# Tuning a nanobody against phosphoribosyl-ATP pyrophosphatase

The target is phosphoribosyl-ATP pyrophosphatase, an enzyme of histidine biosynthesis. The site spans helices and adjoining loops, where alanines and glycines lie among larger hydrophobic and charged residues.

Target sequence: MKTFEDLFAELSAKAARRPEGSKTVAELDAGVHGIGKKVVEEAAEVWMACEYESDAEAAEEISQLLYHVQVMMIAKGMSLEDVYTHL

Starting nanobody: QVQLVESGGALVQPGGSLRLSCAASGFTVRNSIMRWYRQAPGKEREWVAGILIKLGTISYEDSVEGRFTISRDDARNTVYLQMNSLKPEDTAVYYCAATLLSAPPLGIIYWGQGTQVTVSS

Predicted structure:
Amino acid sequence: MKTFEDLFAELSAKAARRPEGSKTVAELDAGVHGIGKKVVEEAAEVWMACEYESDAEAAEEISQLLYHVQVMMIAKGMSLEDVYTHL
Amino acid sequence: QVQLVESGGALVQPGGSLRLSCAASGFTVRNSIMRWYRQAPGKEREWVAGILIKLGTISYEDSVEGRFTISRDDARNTVYLQMNSLKPEDTAVYYCAATLLSAPPLGIIYWGQGTQVTVSS
């Protein structure tokens, strides 16, 4: 089972490596504006799934939102600890 | 203004060791993603190792893991590649590359001029 911490390590490694064809690398290259659009889009999908769809579908949308939030964190050089201190 | 200068390339025998240096200016290595690439004659440039210093992320290409170590000296604004147990297939021009976190997007990559490593008897 991949955790939030496992995903962050995986995405950070992609930033360091830049594997060919990586959608994560492409999103990082788009910058804060492009990543931000994905975050907002996915937040809306979370809202709609929680209003109108199954719990499984809502969990999937929540996982996608968390993915894009992590991409933003990496683009900004922001660690998990930087965020966790505010929880 | 952004500048990367590699050094330390040499001729060594198989099994030998070298340490490459990448001195950076115009930005701080702590606020960047630093990478080593290599290019053998007639081949495409390939990724070797990367470090995202601020996040503590280090990653290696499979064939060098356990033999090569990427590290940094923040005070000297320098990144290193320690290469041990060198093999003839490690022969290449080694390039340092940087992506600056202070100014996303991360698609802009700054390159050094390269340093030659030759592993032969």
């Amino acid at each position: 089972m991949k955790t939030f911490e496992d995903l962050f390590a995986e995405l950070s490694a992609k930033a360091a490596r830049r594997p060919e064809g990586s959608k994560t690398v492409a999103e990082l290259d788009a910058g804060v504006h492009g990543i931000g659009k994905k975050v907002v889009e996915e937040a809306a999908e979370v809202w709609m799934a929680c209003e109108y769809e199954s719990d499984a579908e809502a969990a999937e949308e929540i996982s996608q939102l968390l993915y894009h939030v992590q991409v933003m964190m990496i683009a900004k050089g922001m660690s998990l600890e930087d965020v966790y201190t505010h929880l | 203004q952004v500048q990367l200068v590699e050094s330390g390339g040499a001729l060594v025998q198989p099994g030998g060791s070298l340490r490459l240096s990448c001195a950076a200016s115009g930005f701080t290595v702590r606020n960047s993603i630093m990478r080593w690439y290599r290019q053998a004659p007639g081949k495409e440039r390939e990724w070797v190792a990367g470090i995202l210093i601020k996040l503590g992320t280090i990653s290696y290409e499979d064939s060098v893991e356990g033999r090569f170590t990427i590290s940094r000296d923040d005070a000297r604004n320098t990144v290193y590649l320690q290469m041990n147990s060198l093999k003839p297939e490690d022969t290449a021009v080694y390039y340092c590359a940087a992506t600056l976190l202070s100014a996303p997007p991360l698609g802009i990559i700054y390159w050094g001029q390269g340093t030659q490593v030759t592993v032969s008897s």

Every structure and binding outcome here is a computed prediction, with no affinity measurement behind it.

A script picks the swaps and applies them to the current lead, the best design so far. Numbering runs sequentially along each chain, not by an antibody scheme. Target residues are labelled as such; all others belong to the nanobody, whose binding loops are CDR1, CDR2 and CDR3.

## 1. Leu106Tyr

Q: Leu106 in CDR3 rests against target Leu28. Does Leu106Tyr sacrifice binding strength?

A: No, predicted strength is preserved. Tyrosine lies against target Asp29 and Gly31, and Thr99 meets target Arg18, but Arg35 and framework Trp47 lose their hydrogen bonds to the target backbone. Gains and losses may cancel. The starting design remains the lead.

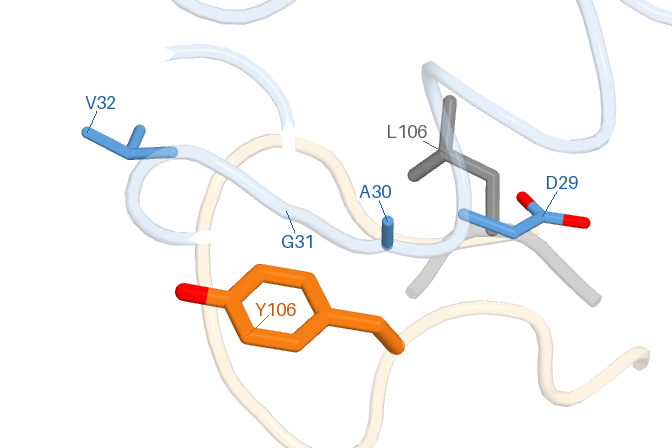
Leu106Tyr near target Asp29, Ala30, Gly31 and Val32, with the old binder overlaid on the new pose (old side chain gray, new orange, target blue). The close-ups each come from a single predicted structure, whose polar contacts are dashed; the text goes by what most predictions agree on, which may be fewer bonds.

## 2. Arg35Ile + Lys54Asn + Leu55Asn

Q: Arg35 in CDR1 hydrogen-bonds to the backbone of target Ala15 and Ala16. In CDR2, Lys54 touches target Gly77, while Leu55 covers target Phe8, Ile74 and Gly77 through Ser79. Is Arg35Ile + Lys54Asn + Leu55Asn something I'd regret ordering?

A: Probably; predicted binding gets far worse, and no reliable complex emerges. Isoleucine cannot make arginine's hydrogen bonds, and asparagine poorly replaces a greasy leucine. Either could be responsible.

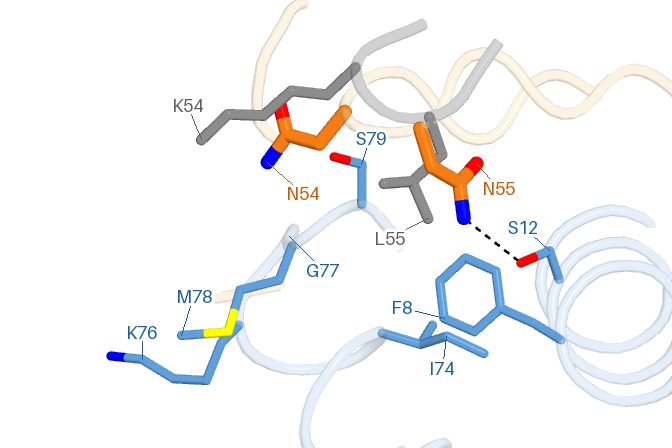
Leu55Asn and Lys54Asn, with target residues including Phe8, Ile74 and Gly77.

## 3. Lys54Arg + Gly107Asp + Ile109Glu

Q: Lys54 touches target Gly77. In CDR3, the Gly107 backbone hydrogen-bonds to target Asp29, and Ile109 leans on target Arg18. Quick question: does Lys54Arg + Gly107Asp + Ile109Glu make the nanobody bind better?

A: No, it is predicted to bind far worse, with no trustworthy placement. Asp107 might repel target Asp29 or strain the loop, though no swap is isolated here.

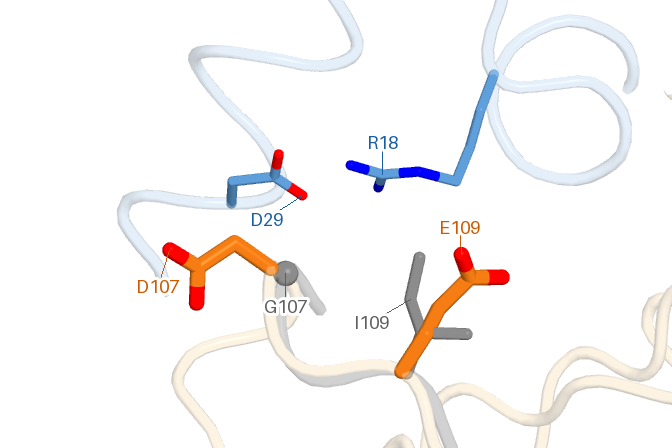
Gly107Asp and Ile109Glu, with target Arg18 and Asp29.

## 4. Leu52Ile

Q: Leu52 in CDR2 only grazes target Ala15 and Ile74. Could you check whether Leu52Ile gives the target a stronger partner?

A: Yes, a stronger predicted partner, which becomes the current lead. Ile52 settles against target Ala16, although contacts fade between Ile33 and target Ala15 and between Leu55 and target Ser79. Isoleucine branches closer to the backbone, which may fit this alanine-rich helix face better.

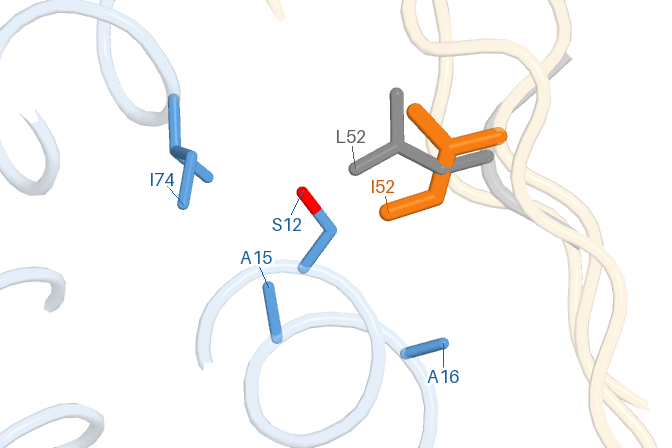
Leu52Ile, with target Ser12, Ala15, Ala16 and Ile74.

## 5. Gly50Thr

Q: Gly50 in CDR2 sits just within reach of target Ala16. For Gly50Thr, which way does binding move?

A: Sharply downward in the prediction, leaving no dependable pose. Glycine has no side chain, so threonine probably takes up room the target helix needs for a close approach.

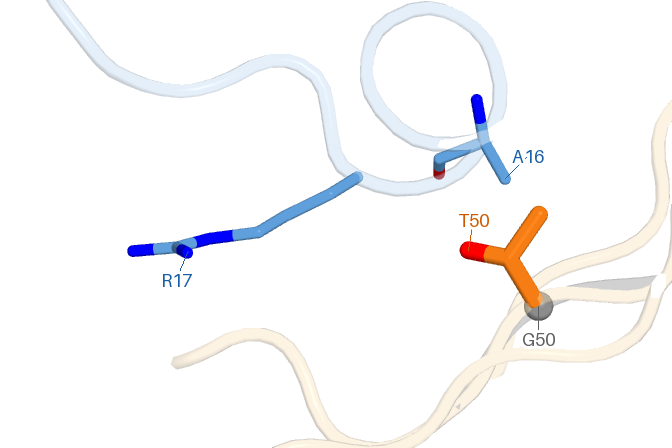
Gly50Thr overlaid on the earlier pose, with target Ala16 and Arg17.

## 6. Arg35Lys

Q: Arg35 bonds to the backbone of target Ala15 and Ala16 and lies against target Arg18, despite their like charges. Does Arg35Lys leave binding better or worse?

A: Far worse, as modelled, with no convincing complex. Lysine keeps the charge, so arginine's flat, hydrogen-bonding guanidinium group likely matters. Design 1 loses those bonds without a net penalty, so shape may count too.

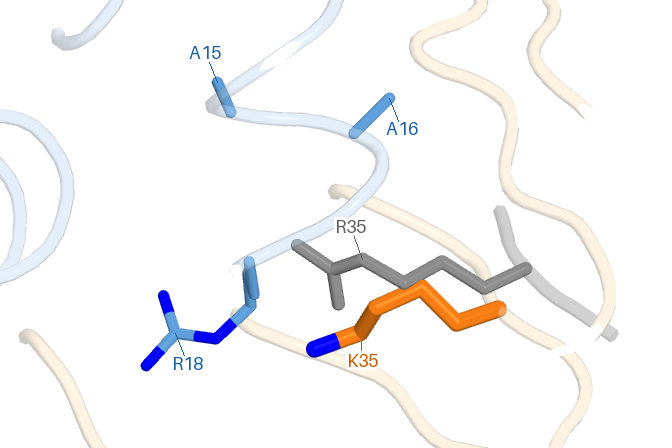
Arg35Lys, with target Ala15, Ala16 and Arg18.

## 7. Ile52Glu + Leu55Glu + Pro104Phe

Q: Ile52 meets target Ala16, Leu55 covers the patch around target Phe8 and Ile74, and Pro104 in CDR3 brushes target Val32. Does Ile52Glu + Leu55Glu + Pro104Phe sacrifice strength?

A: Yes, a great deal of predicted strength, and the pose becomes uncertain. Burying glutamates against nonpolar surfaces is a plausible cause, though Phe104 may contribute.

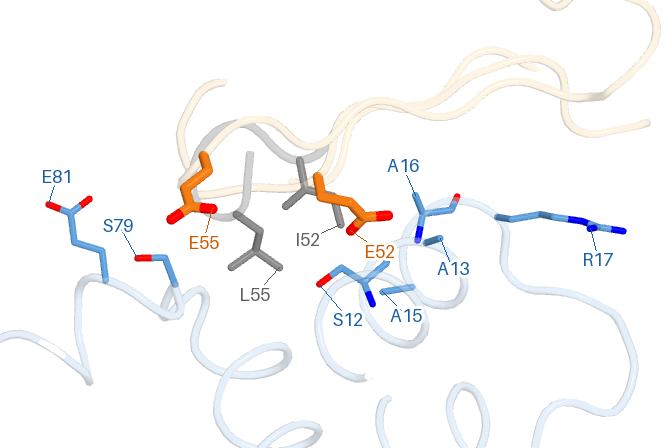
Ile52Glu and Leu55Glu overlaid on the earlier pose, with target residues including Ser12, Ala16 and Ser79.

## 8. Leu106Asp

Q: In the current lead, Leu106 contacts target Leu28 and Ala75. Would I regret ordering Leu106Asp?

A: Not really; expected binding is about unchanged, and the lead stays. Asp106 only skims target Asp29, and Gly107 loses its bond to that residue. Added contacts from Ile33, Lys54 and Leu55 may compensate.

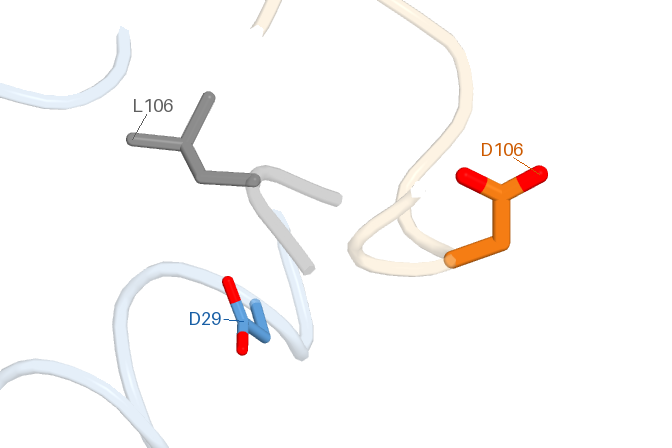
Leu106Asp near target Asp29, with the old binder overlaid on the new pose.

## 9. Arg35Lys + Thr57Gln + Leu106Phe

Q: Arg35 bonds to target Ala15 and Ala16, Thr57 in CDR2 touches target Ser12, and Leu106 meets target Leu28 and Ala75. Does Arg35Lys + Thr57Gln + Leu106Phe improve binding?

A: No, computed binding is far worse, without a credible pose. Arg35Lys does similar damage alone, so this says little about the other swaps.

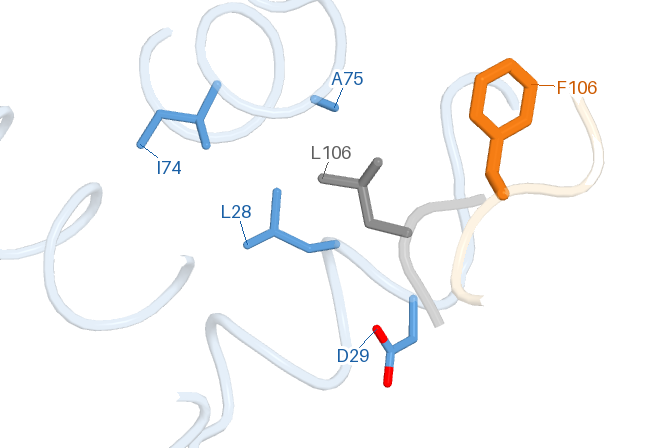
Leu106Phe overlaid on the earlier pose, with target Leu28, Asp29, Ile74 and Ala75.

## 10. Leu106Val

Q: Leu106 sits against target Leu28 and Ala75. Could you check whether Leu106Val makes a stronger partner than the current lead?

A: No, an equivalent one by prediction, so it is not kept. The shorter valine scarcely reaches target Asp29, and Gly107 loses its hydrogen bond. Ile33 and Lys54 pick up target Ala15 and Gly77 respectively, perhaps balancing the loss.

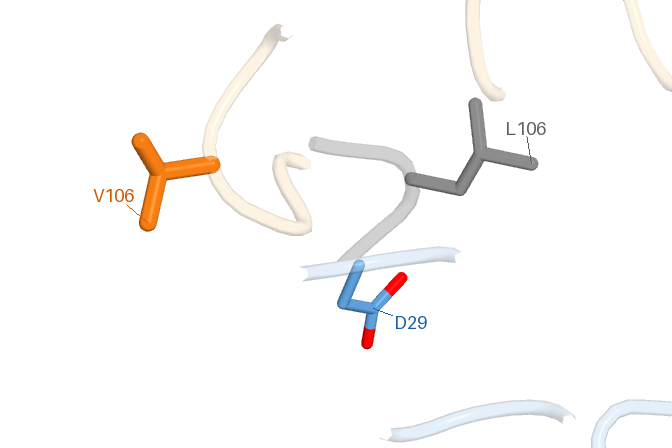
Leu106Val near target Asp29, with the old binder overlaid on the new pose.

## 11. Ile33Leu + Thr57Val + Pro105Met

Q: Ile33 in CDR1 grazes target Ala15 and Ala16, Thr57 touches target Ser12, and Pro105 in CDR3 rests on target Asp29. Which direction does binding take with Ile33Leu + Thr57Val + Pro105Met?

A: Steeply downward, as computed, with no reliable placement. The swaps shift a branch point, remove a hydroxyl and free a constrained backbone. Which change hurts is unresolved.

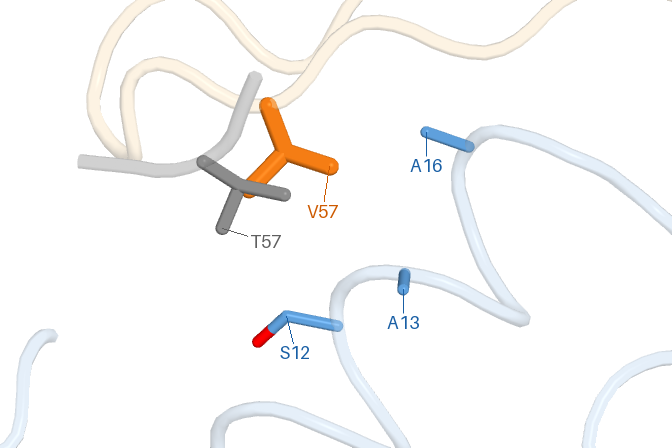
Thr57Val, with target Ser12, Ala13 and Ala16.

## 12. Pro105Asn

Q: Pro105 rests on target Asp29. Tell me whether Pro105Asn leaves binding better or worse.

A: Better in the prediction, so it joins Leu52Ile in the current lead. Asn105 keeps the same contact, while neighbouring Leu106 gains a backbone-to-backbone hydrogen bond with target Leu28. Asparagine may let the loop adopt a shape that proline's ring prevents.

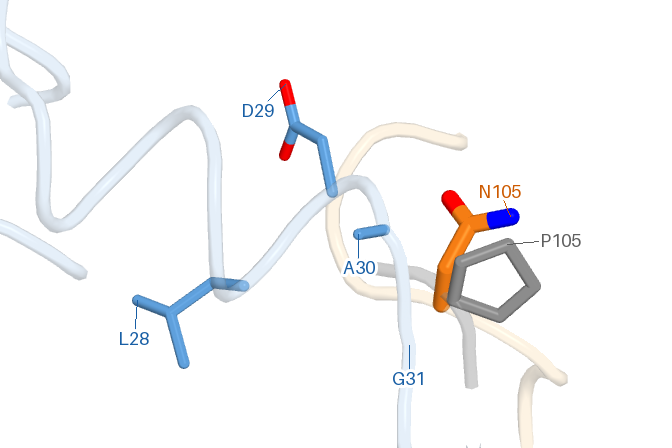
Pro105Asn, with target Leu28, Asp29, Ala30 and Gly31.

## 13. Leu55Trp

Q: Leu55 covers target Phe8, Ile74, Gly77 and Met78. Does Leu55Trp sacrifice binding strength?

A: No, modelled strength is preserved, and the lead is unchanged. Tryptophan keeps those contacts, reaches target Ser79 and hydrogen-bonds to target Ser12. Ile52 shifts from target Ala16 to target Ser12. The patch seems to accept a larger hydrophobic group without rewarding it.

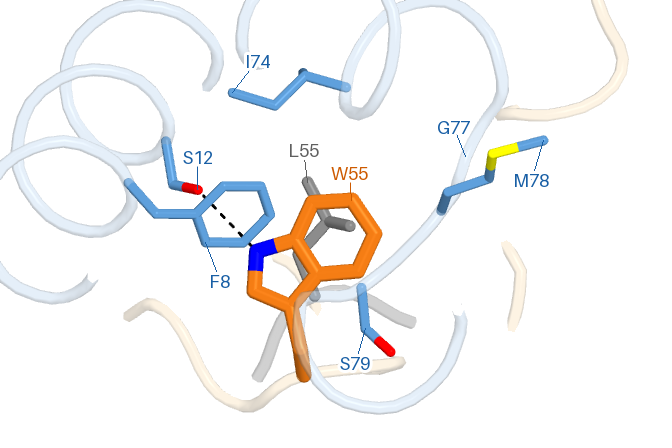
Leu55Trp, with target residues including Phe8, Ser12, Ile74 and Met78.

## 14. Ile108Val

Q: Ile108 in CDR3 makes no consistent target contact. Is Ile108Val an order I'd regret?

A: Not really; predicted binding is about the same, and the lead stays. Valine has no lasting contact either, which probably explains the indifference.

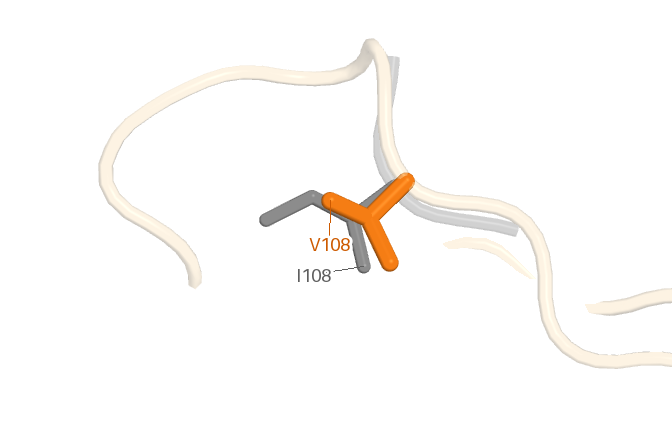
Ile108Val, with no target residue close enough to draw.

## 15. Lys54Arg + Pro104Arg + Leu106Met

Q: Lys54 now grazes target Gly77 and Ser79, and Pro104 brushes target Gly31 and Val32. Leu106 contacts target Leu28 and Ala75, its backbone bonding to target Arg18 and Leu28. Does Lys54Arg + Pro104Arg + Leu106Met make the nanobody bind better?

A: Yes, predicted binding goes up, and all three swaps enter the current lead. Arg54 hydrogen-bonds to the backbone of target Gly77, while Arg104 only skims the surface. Met106 lies against target Asp29 and Ala75. Backbone-to-backbone bonds link Met106 to target Asp29 and Ser102 to target Ala75, while Asn105 and Gly107 loosen their hold on target Asp29. The new bonds may outweigh the losses, but no single swap can take credit.

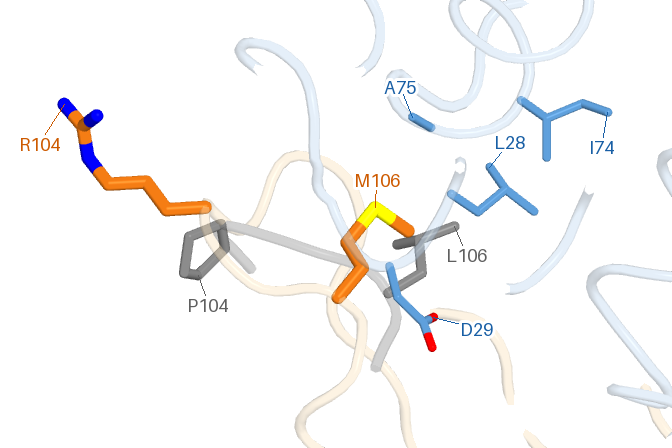
Leu106Met and Pro104Arg, with target Leu28, Asp29, Ile74 and Ala75.

## 16. Ile52Asn + Arg54His + Ile109Trp

Q: Ile52 contacts target Ala15 and Ala16, Arg54 bonds to target Gly77, and Ile109 leans on target Arg18. Could you check whether Ile52Asn + Arg54His + Ile109Trp yields a stronger partner?

A: No, a far weaker predicted one, with no settled pose. Polar asparagine facing alanines, histidine's shorter reach and tryptophan's bulk are all possible causes.

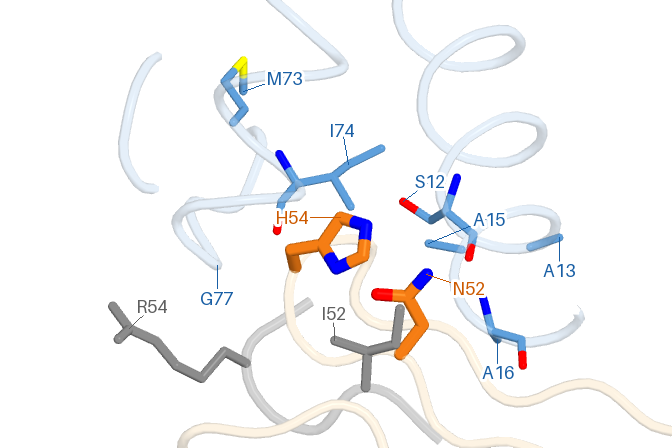
Arg54His and Ile52Asn overlaid on the earlier pose, with target residues including Ala15, Ala16 and Gly77.

## 17. Arg54Lys + Asn105Thr + Ile109Glu

Q: Arg54 bonds to target Gly77, Asn105 lightly touches target Asp29, and Ile109 meets target Arg18. For Arg54Lys + Asn105Thr + Ile109Glu, which way does binding move?

A: Downward: computed binding deteriorates. Glu109 forms a salt bridge with target Arg18, and Thr105 makes only glancing contact. Target Gly77 loses both its hydrogen bond from position 54 and its contact with Leu101. The salt bridge apparently cannot repay the combined costs.

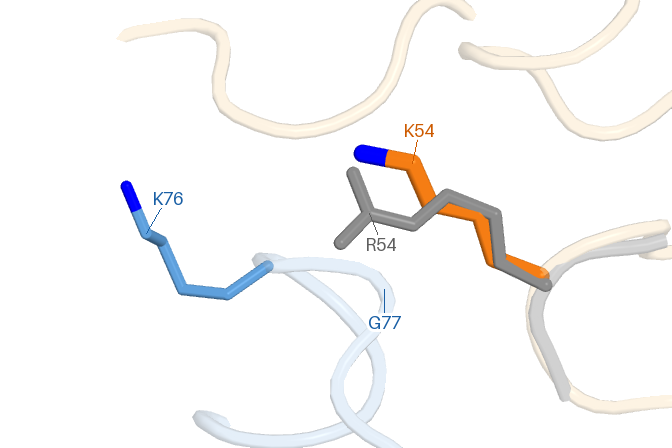
Arg54Lys, with target Lys76 and Gly77.

## 18. Leu101Glu

Q: Leu101 in CDR3 lies against target Gly77. Tell me whether Leu101Glu leaves binding better or worse.

A: Far worse, by prediction. Glu101 hardly reaches target Ala75 and Gly77. The backbone bonds from Ser102 and Met106 disappear, although Gly107 regains its own. Leucine probably braces CDR3 at a spot that offers a carboxylate little in exchange for shedding water.

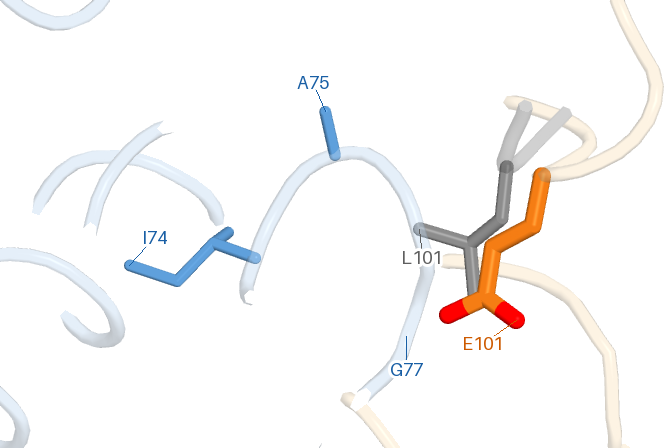
Leu101Glu, with target Ile74, Ala75 and Gly77.

## The final design

The best is design 15, which carries Leu52Ile + Lys54Arg + Pro104Arg + Pro105Asn + Leu106Met. Its interface is modelled with confidence, and it is predicted to bind far better than the start.

Final sequence: QVQLVESGGALVQPGGSLRLSCAASGFTVRNSIMRWYRQAPGKEREWVAGIIIRLGTISYEDSVEGRFTISRDDARNTVYLQMNSLKPEDTAVYYCAATLLSARNMGIIYWGQGTQVTVSS

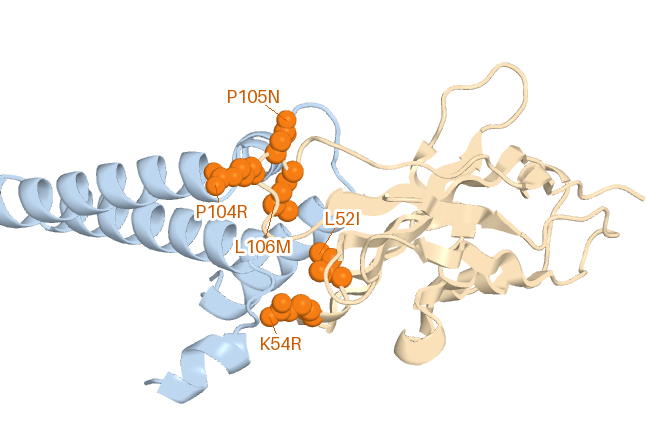
The final complex, target pale blue and nanobody pale orange, with side chains that differ from the start as orange spheres.

## What this target wants

Around target Ala15 and Ala16, the predictions favor a close fit: tiny Gly50, branched Ile52, and hydrogen bonds from Arg35 and Trp47 to the target backbone. They favor a hydrophobic side chain at 55, leucine or tryptophan, over target Phe8 and Ile74, and Leu101 against target Gly77.

In CDR3 they favor Asn105 over proline, apparently to help backbone pairing. Arg54, Arg104 and Met106 are supported as a group. Position 106 accepts varied side chains, and 108 tolerates valine.

The predictions argue against lysine at 35, threonine at 50 and glutamate at 101. Less certainly, since these swaps come in combinations, they disfavor asparagine or glutamate at 52 and 55, and replacing Thr57 or Ile109, which rest on target Ser12 and Arg18.